Client: A histidine sits on a target strand, right beside the binder's last strand. The target is an ArsR family transcriptional regulator from Corynebacterium: MDSLIERRLAELESRIVALEASASTRPDQKPTVRYDEVAGTVSFGGQAITGAGEVEYQWHRPTDYLRQEAFESSLERVGALAHPVRHAIMQQLLTTSTSVHELVELGIVSSTGTAYHHISALQASGWVRKKDGVLSIPPGRIIPLLTIVAAGENH

The starting design is a 70-residue minibinder: DASKEVLEIFLAIYRKLERRLRERAKEDDGDNPSRFFVEDENGELVEVDLEEALESIKKNLPFWAVLIER

This is the structural model for those sequences.
């Protein structure tokens, strides 16, 4: 059993070394930005069964990538969540897909006019999908959203 | 060597993920299979089969993301 596992790990290691060598000889990728992998990595993931869906998501990046280009480009998407009304909208959508009218009836937003402003920002940043007046969280955004909430904990 | 340590970490993560994805595929009843999604070159999630997902992860190390939806 352990010897079989060791053989499989060695096989995967060999395949990944071959893939890295192949990637270094690929046609020009522009621009080519090198990230120091020895600076570490960051990953997040999980699985969730919510009213928004049943998903599992796994995500992995070099730390050096995150602190450079990714750091600046993340501001608009993350910043879109930095509003009490938008937070409440996302919390409701984790429970169930919800129409604009229902958000007003539930008191989450004060009016349809105000609701459209917040929803437009959430749609533009990819947090909310709207179809036939019904709002939902795209499946690929569920775990990232919950990860942002988790990162807000005091440690 | 620091490069070998990083590779070993990536291999361990990949192997654990491969096992989990194959288990999820075996759990499918055939009528409602798990749907797999990986990133394209623009960062958009696109639907692929299990083997394509595993190849995408290997090719893009240390960059990868995979979504599984039911």
């Amino acid at each position: 059993m352990d010897s079989l596992i060791e053989r499989r790990l060695a096989e995967l290691e060999s395949r990944i070394v071959a893939l890295e060598a192949s990637a270094s000889t690929r046609p020009d990728q522009k621009p080519t930005v090198r990230y120091d992998e020895v600076a570490g990595t960051v990953s997040f993931g999980g699985q969730a069964i919510t009213g928004a869906g049943e998903v599992e998501y796994q995500w992995h990046r070099p730390t050096d990538y995150l602190r450079q280009e990714a750091f600046e480009s993340s501001l608009e998407r993350v910043g879109a969540l930095a509003h009490p009304v938008r937070h409440a909208i996302m919390q409701q959508l984790l429970t169930t897909s919800t129409s604009v009218h229902e958000l007003v009836e539930l008191g989450i937003v004060s009016s349809t006019g105000t609701a459209y402003h917040h929803i437009s920002a959430l749609q533009a940043s990819g947090w909310v999908r709207k179809k036939d007046g019904v709002l939902s969280i795209p499946p690929g955004r569920i775990i990232p959203l919950l990860t942002i909430v988790a990162a807000g904990e005091n440690h | 060597d620091a490069s070998k340590e990083v590779l070993e970490i990536f291999l361990a993560i990949y192997r654990k993920l491969e096992r989990r994805l194959r288990e999820r595929a075996k759990e499918d009843d055939g009528d409602n299979p798990s749907r797999f999604f990986v990133e394209d070159e623009n960062g958009e999630l696109v639907e692929v089969d299990l083997e394509e997902a595993l190849e995408s992860i290997k090719k893009n190390l240390p960059f990868w993301a995979v979504l599984i939806e039911r």

How do they meet?

Consultant: Binder residues 64 to 70 pair through backbone hydrogen bonds with the target strand running from Glu54 to that histidine, His60. The binder's first helix and the loop at 61 to 63 add side-chain contacts. All structures and outcomes here are computed, so real binding may differ. Each design is compared with the reference, the best so far.

Client: What does Leu11Phe/Trp64His do to the binder?

Consultant: Leu11 only grazes the target's Leu9, while Trp64 lies against its Gln58 and His60. The modelled interaction is about unchanged, so the start remains the reference. Phe11 reaches the target's Met1 and Ile5, and His64 keeps the backbone bonds but loses Gln58. Gains and losses may cancel.

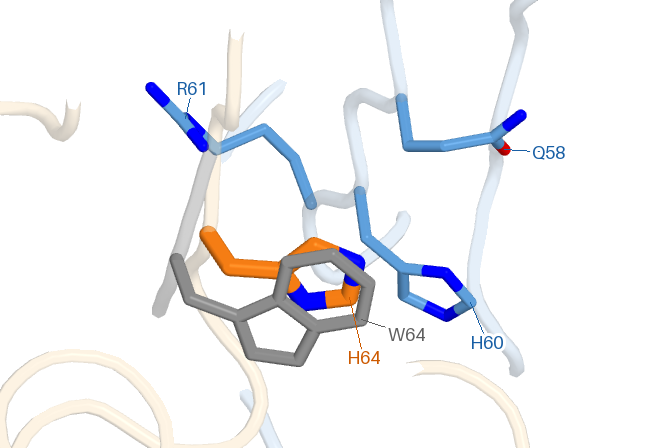
Trp64His near the target's Gln58, His60 and Arg61 (blue), with the old side chain (gray) overlaid on the new pose and the new one in orange. Each close-up shows one of several predicted models, with close polar atoms joined by dashes; the description keeps to bonds found in a majority of the models.

Client: And Leu61Pro?

Consultant: Leu61 has no lasting target contact. The mutation is predicted to stabilize the complex, and this becomes the reference. The pose shifts: Pro61 touches the target's Tyr35 and hydrogen-bonds to it through the backbone, while the binder's Pro62 gains a backbone bond to the target's Arg61. A stiffer loop may help.

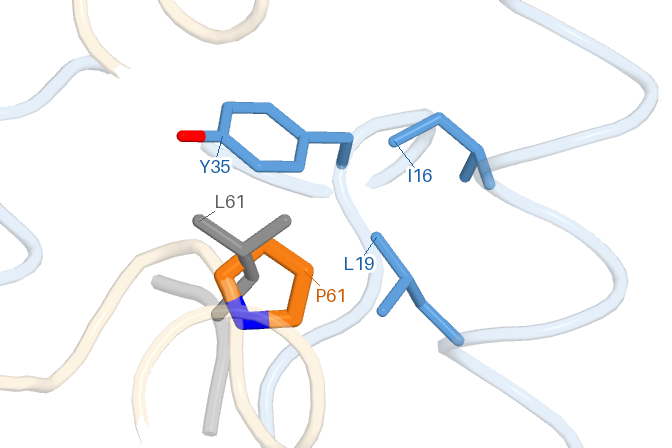
Leu61Pro with the target's Ile16, Leu19 and Tyr35.

Client: What about Pro61Phe/Trp64Phe?

Consultant: Pro61 holds that Tyr35 contact, and Trp64 rests on the target's Gln58 and His60. This design is expected to be a stronger binder and takes over as the reference. Phe61 finds no steady partner, and Phe64 keeps His60 and the backbone bonds. In a shifted pose, the binder's Val6 and Phe10 meet the target's Glu37, and its Ile13 meets His60. The smaller ring at 64 may let the helix settle closer, but neither mutation can be credited alone.

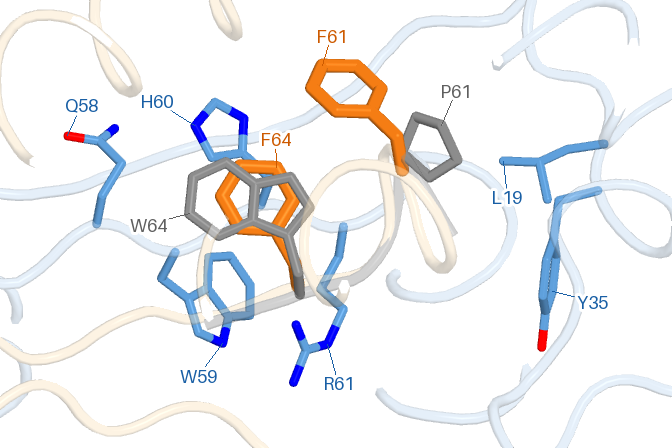
Pro61Phe/Trp64Phe with the target's Tyr35, Gln58, His60 and Arg61.

Client: How does Val6Gln fare?

Consultant: Val6 sits against the target's Glu37 and Val38. Predicted stability hardly moves, and the reference stays. Gln6 just brushes Glu37, and the binder's Phe10 loses that residue, so these contacts seem dispensable.

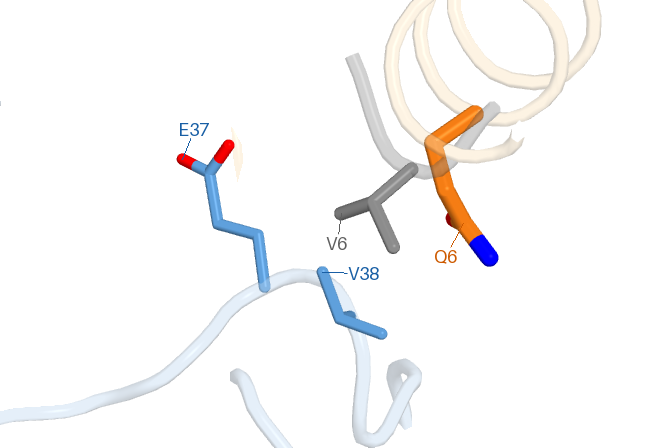
Val6Gln with the target's Glu37 and Val38.

Client: Ile13Gln/Phe63Asp?

Consultant: Ile13 touches the target's His60, and Phe63 nestles among its Lys30, Arg61, Pro62 and Tyr65. The modelled interaction gets much weaker, so neither mutation is kept. The pose moves, Gln13 loses its contact, and Asp63 forms a salt bridge with Arg61 while still touching Pro62. That charge pair probably cannot replace the lost nonpolar packing, though either mutation could be responsible.

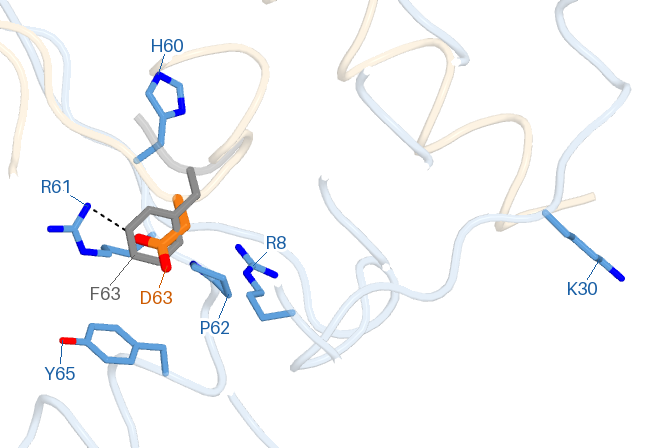
Phe63Asp with the target's Lys30, Arg61, Pro62 and Tyr65.

Client: What happens with Ala12Arg/Phe64Trp?

Consultant: Ala12 makes no regular contact, and Phe64 lies on the target's His60. Together the mutations are predicted to destabilize the complex, and both are dropped. Arg12 finds no partner. Trp64 regains the target's Gln58, but the binder's Phe10 loses Glu37 and its Pro62 loses Thr41. This fits a preference for the smaller ring, although Arg12 could also be the cause.

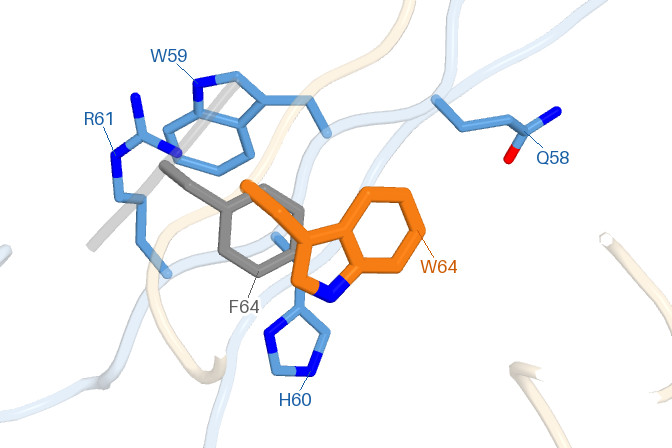
Phe64Trp with the target's Gln58, Trp59, His60 and Arg61.

Client: And Ile13Leu?

Consultant: Ile13 leans on the target's His60. Binding is expected to be much the same, leaving the reference in place. Leu13 only skims Gln58 and His60, and nearby contacts are traded. The exact shape of this nonpolar side chain appears to matter little.

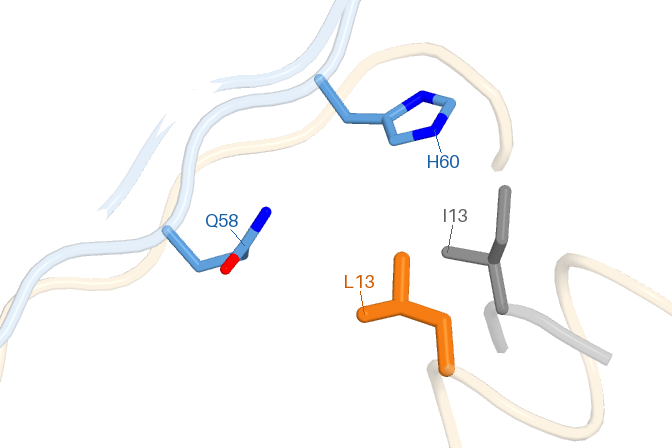
Ile13Leu with the target's Gln58 and His60.

Client: What does Pro62Glu do?

Consultant: The binder's Pro62 fits against the target's Thr41 and the target's own Pro62. The modelled interaction gets weaker, and proline stays. Glu62 makes only glancing contacts, and several helix contacts disappear. Glutamate probably loosens the loop, and it brings negative charge near the target's Glu37.

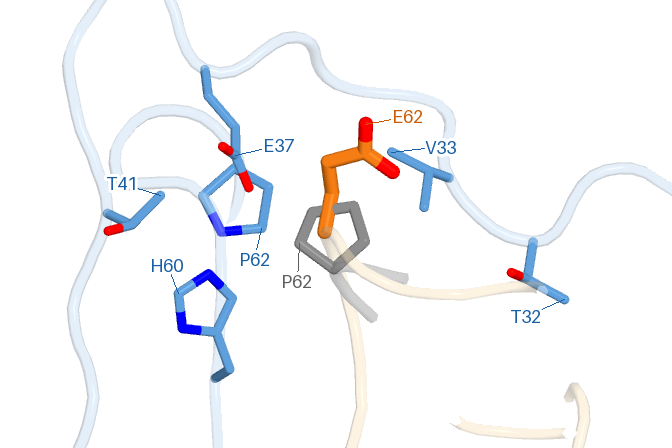
Pro62Glu with the target's Glu37, Thr41, His60 and Pro62.

Client: Lys59Glu/Glu69Ile?

Consultant: Lys59 grazes the target's Leu19, and Glu69 rests on its Pro139. No real change in stability is predicted, so the reference holds. Glu59 has no steady contact, while Ile69 keeps Pro139 in a shifted pose. That contact seems to accept a charged or a nonpolar side chain.

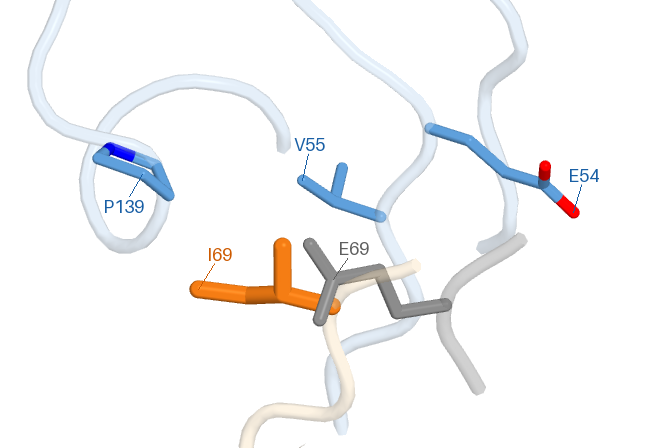
Glu69Ile with the target's Glu54, Val55 and Pro139.

Client: How about Arg24Tyr/Phe61Met?

Consultant: Arg24 forms a salt bridge with the target's Glu56, and Phe61 lacks a steady partner. A stronger binder is expected, and this is the new reference. Tyr24 both hydrogen-bonds to Glu56 and packs against it. Met61 lightly touches the target's Leu12, Ile16 and Glu37, and the binder's Leu17 gains Gln58. Tyrosine may help by adding packing to a polar contact, but flexible methionine may contribute too.

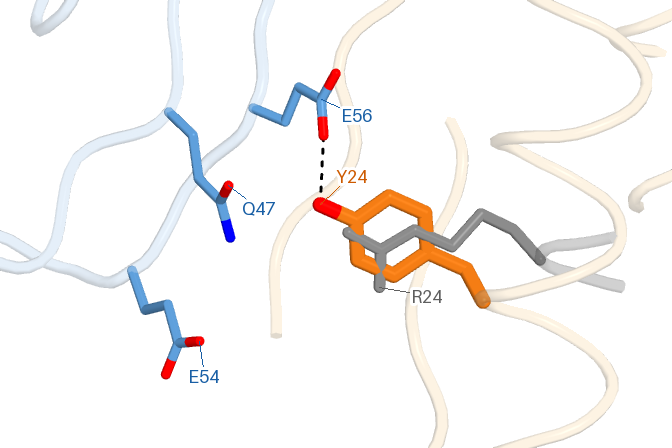
Arg24Tyr with the target's Gln47, Glu54 and Glu56.

Client: And Pro62Glu on this reference?

Consultant: Here the binder's Pro62 touches the target's Glu37, Thr41 and Pro62. The mutation is predicted to destabilize the complex severely and is not kept. No reliable pose emerges, so new contacts cannot be described. As the only change, it suggests that the loop depends on proline's shape or cannot tolerate the charge.

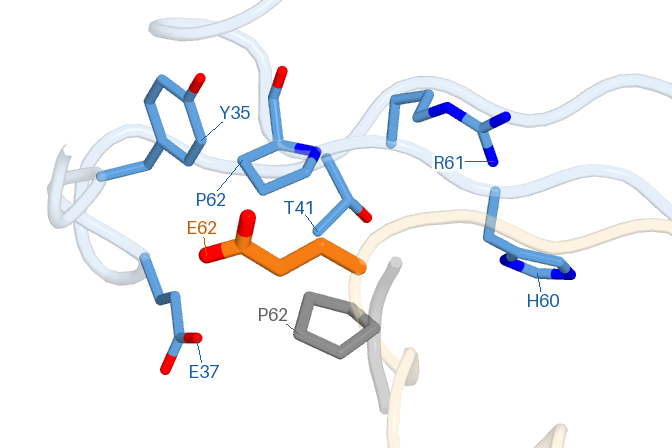
Pro62Glu, overlaid on the reference pose, with the target's Glu37, Thr41 and Pro62.

Client: What about Ser3Ala/Leu7Arg?

Consultant: Ser3 has no lasting contact, and Leu7 lies against the target's Glu13. The modelled interaction stays about level, and the reference is retained. The pose shifts, and neither new residue engages the target steadily. Arg7 makes no salt bridge with Glu13, so a nearby opposite charge does not guarantee one.

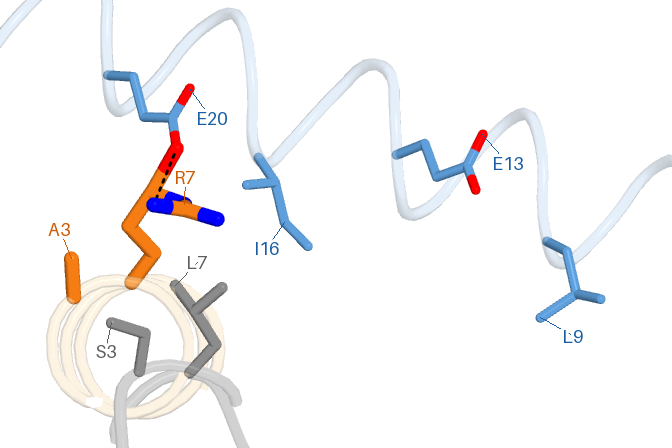
Ser3Ala/Leu7Arg with the target's Leu9, Glu13 and Ile16.

Client: Glu8Leu/Phe10Ile?

Consultant: Glu8 touches the target's Leu9, and Phe10 its Glu37. This design is expected to be a weaker binder and is set aside. Leu8 has no steady contact, and Ile10 only brushes the target's Ile16. Losing the ring's bulk may matter, but the contacts do not settle it, since other designs lose the Glu37 contact without a predicted cost.

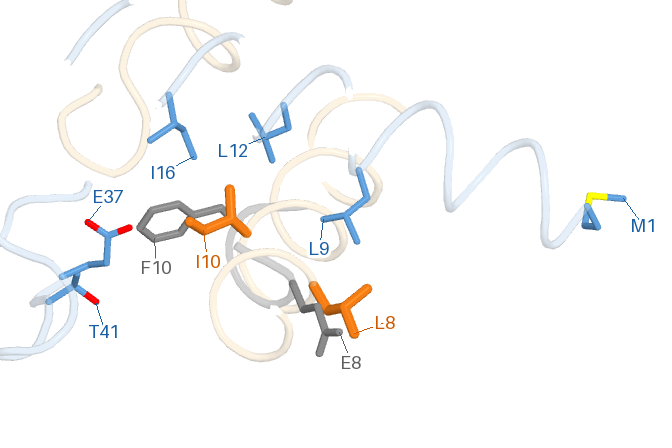
Glu8Leu/Phe10Ile with the target's Leu9, Ile16 and Glu37.

Client: What does Leu50Val/Pro62Glu give?

Consultant: Leu50 makes no regular target contact, while Pro62 meets the target's Glu37, Thr41 and Pro62. The modelled interaction gets far weaker, so the reference stands. The binder has no dependable placement. Pro62Glu does that alone, so little can be learned about Val50.

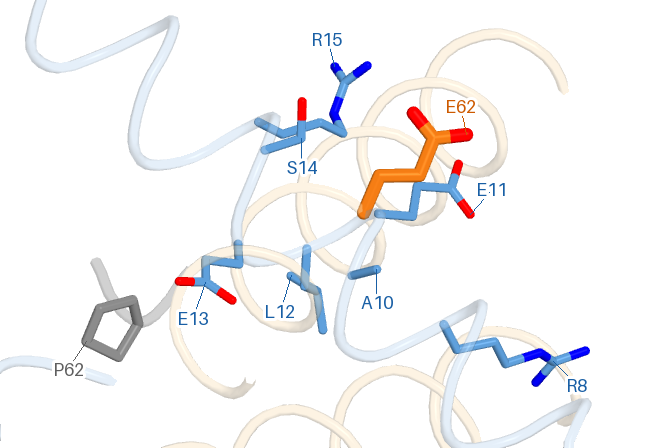
Pro62Glu, superimposed on the reference pose, with the target's Arg8, Glu11, Leu12 and Arg15.

Client: And Pro62Glu/Phe63Ser?

Consultant: Pro62 has those same partners, and Phe63 lies among the target's Tyr35, Arg61, Pro62 and Tyr65. The pair is predicted to destabilize the complex greatly and is discarded. The pose is again uncertain. Removing the aromatic ring plausibly hurts, but Glu62 is enough to account for the result.

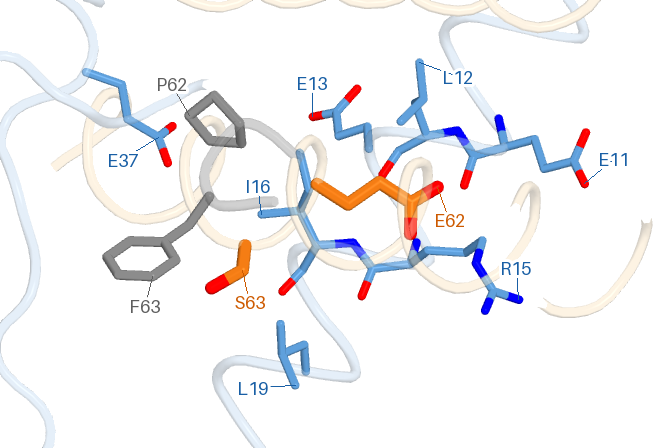
Pro62Glu/Phe63Ser, laid over the reference pose, with the target's Leu12, Ile16, Leu19 and Glu37.

Client: How does Leu11Glu fare?

Consultant: Leu11 rests against the target's Ile5, Arg8 and Leu9. Expected binding is essentially unchanged, and the reference stays. Glu11 makes no steady contact, even with Arg8, so this patch probably contributes little.

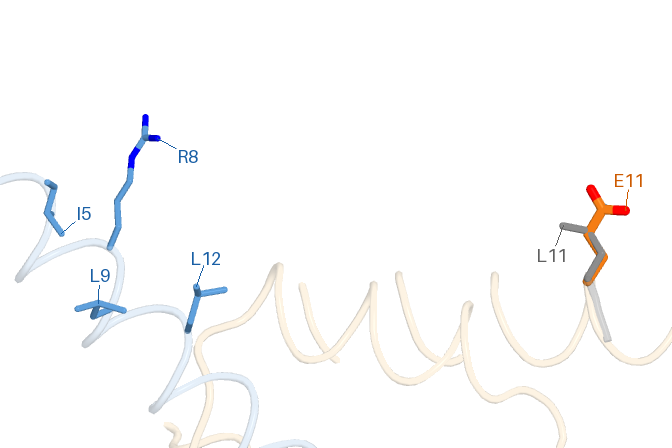
Leu11Glu with the target's Ile5, Arg8, Leu9 and Leu12.

Client: Which design is best overall?

Consultant: The one carrying Arg24Tyr/Leu61Met/Trp64Phe relative to the start. It is expected to be a far stronger binder, and its interface is predicted with confidence. Its sequence is: DASKEVLEIFLAIYRKLERRLREYAKEDDGDNPSRFFVEDENGELVEVDLEEALESIKKNMPFFAVLIER

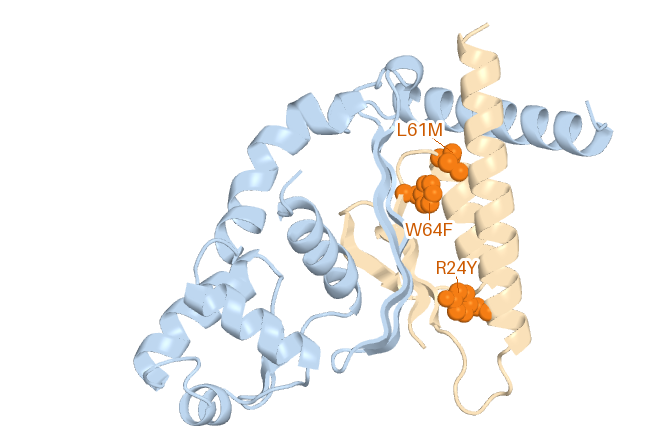
The final complex, with the target in pale blue, the binder in pale orange and side chains that differ from the start as orange spheres.

Client: What does this target want from a binder?

Consultant: The predictions favor a strand whose residues 64, 66, 68 and 70 pair with the backbone of the target's His60, Gln58, Glu56 and Glu54. The binder's Ala65 and Leu67, never varied, add nonpolar packing on the target's Tyr57. Ahead of that strand, the clearest preference is for proline at 62, probably with an aromatic ring at 63 against the target's Arg61, Pro62 and Tyr65.

Phe64 on the target's His60, Tyr24 on its Glu56 and Met61 are also favored, though each arrives with another mutation. Isoleucine or leucine suits binder position 13, and Phe10 is worth keeping, while 6, 7, 11 and 69 look tolerant. The predictions argue most firmly against glutamate at 62 and, less certainly, against small polar or acidic side chains at 63.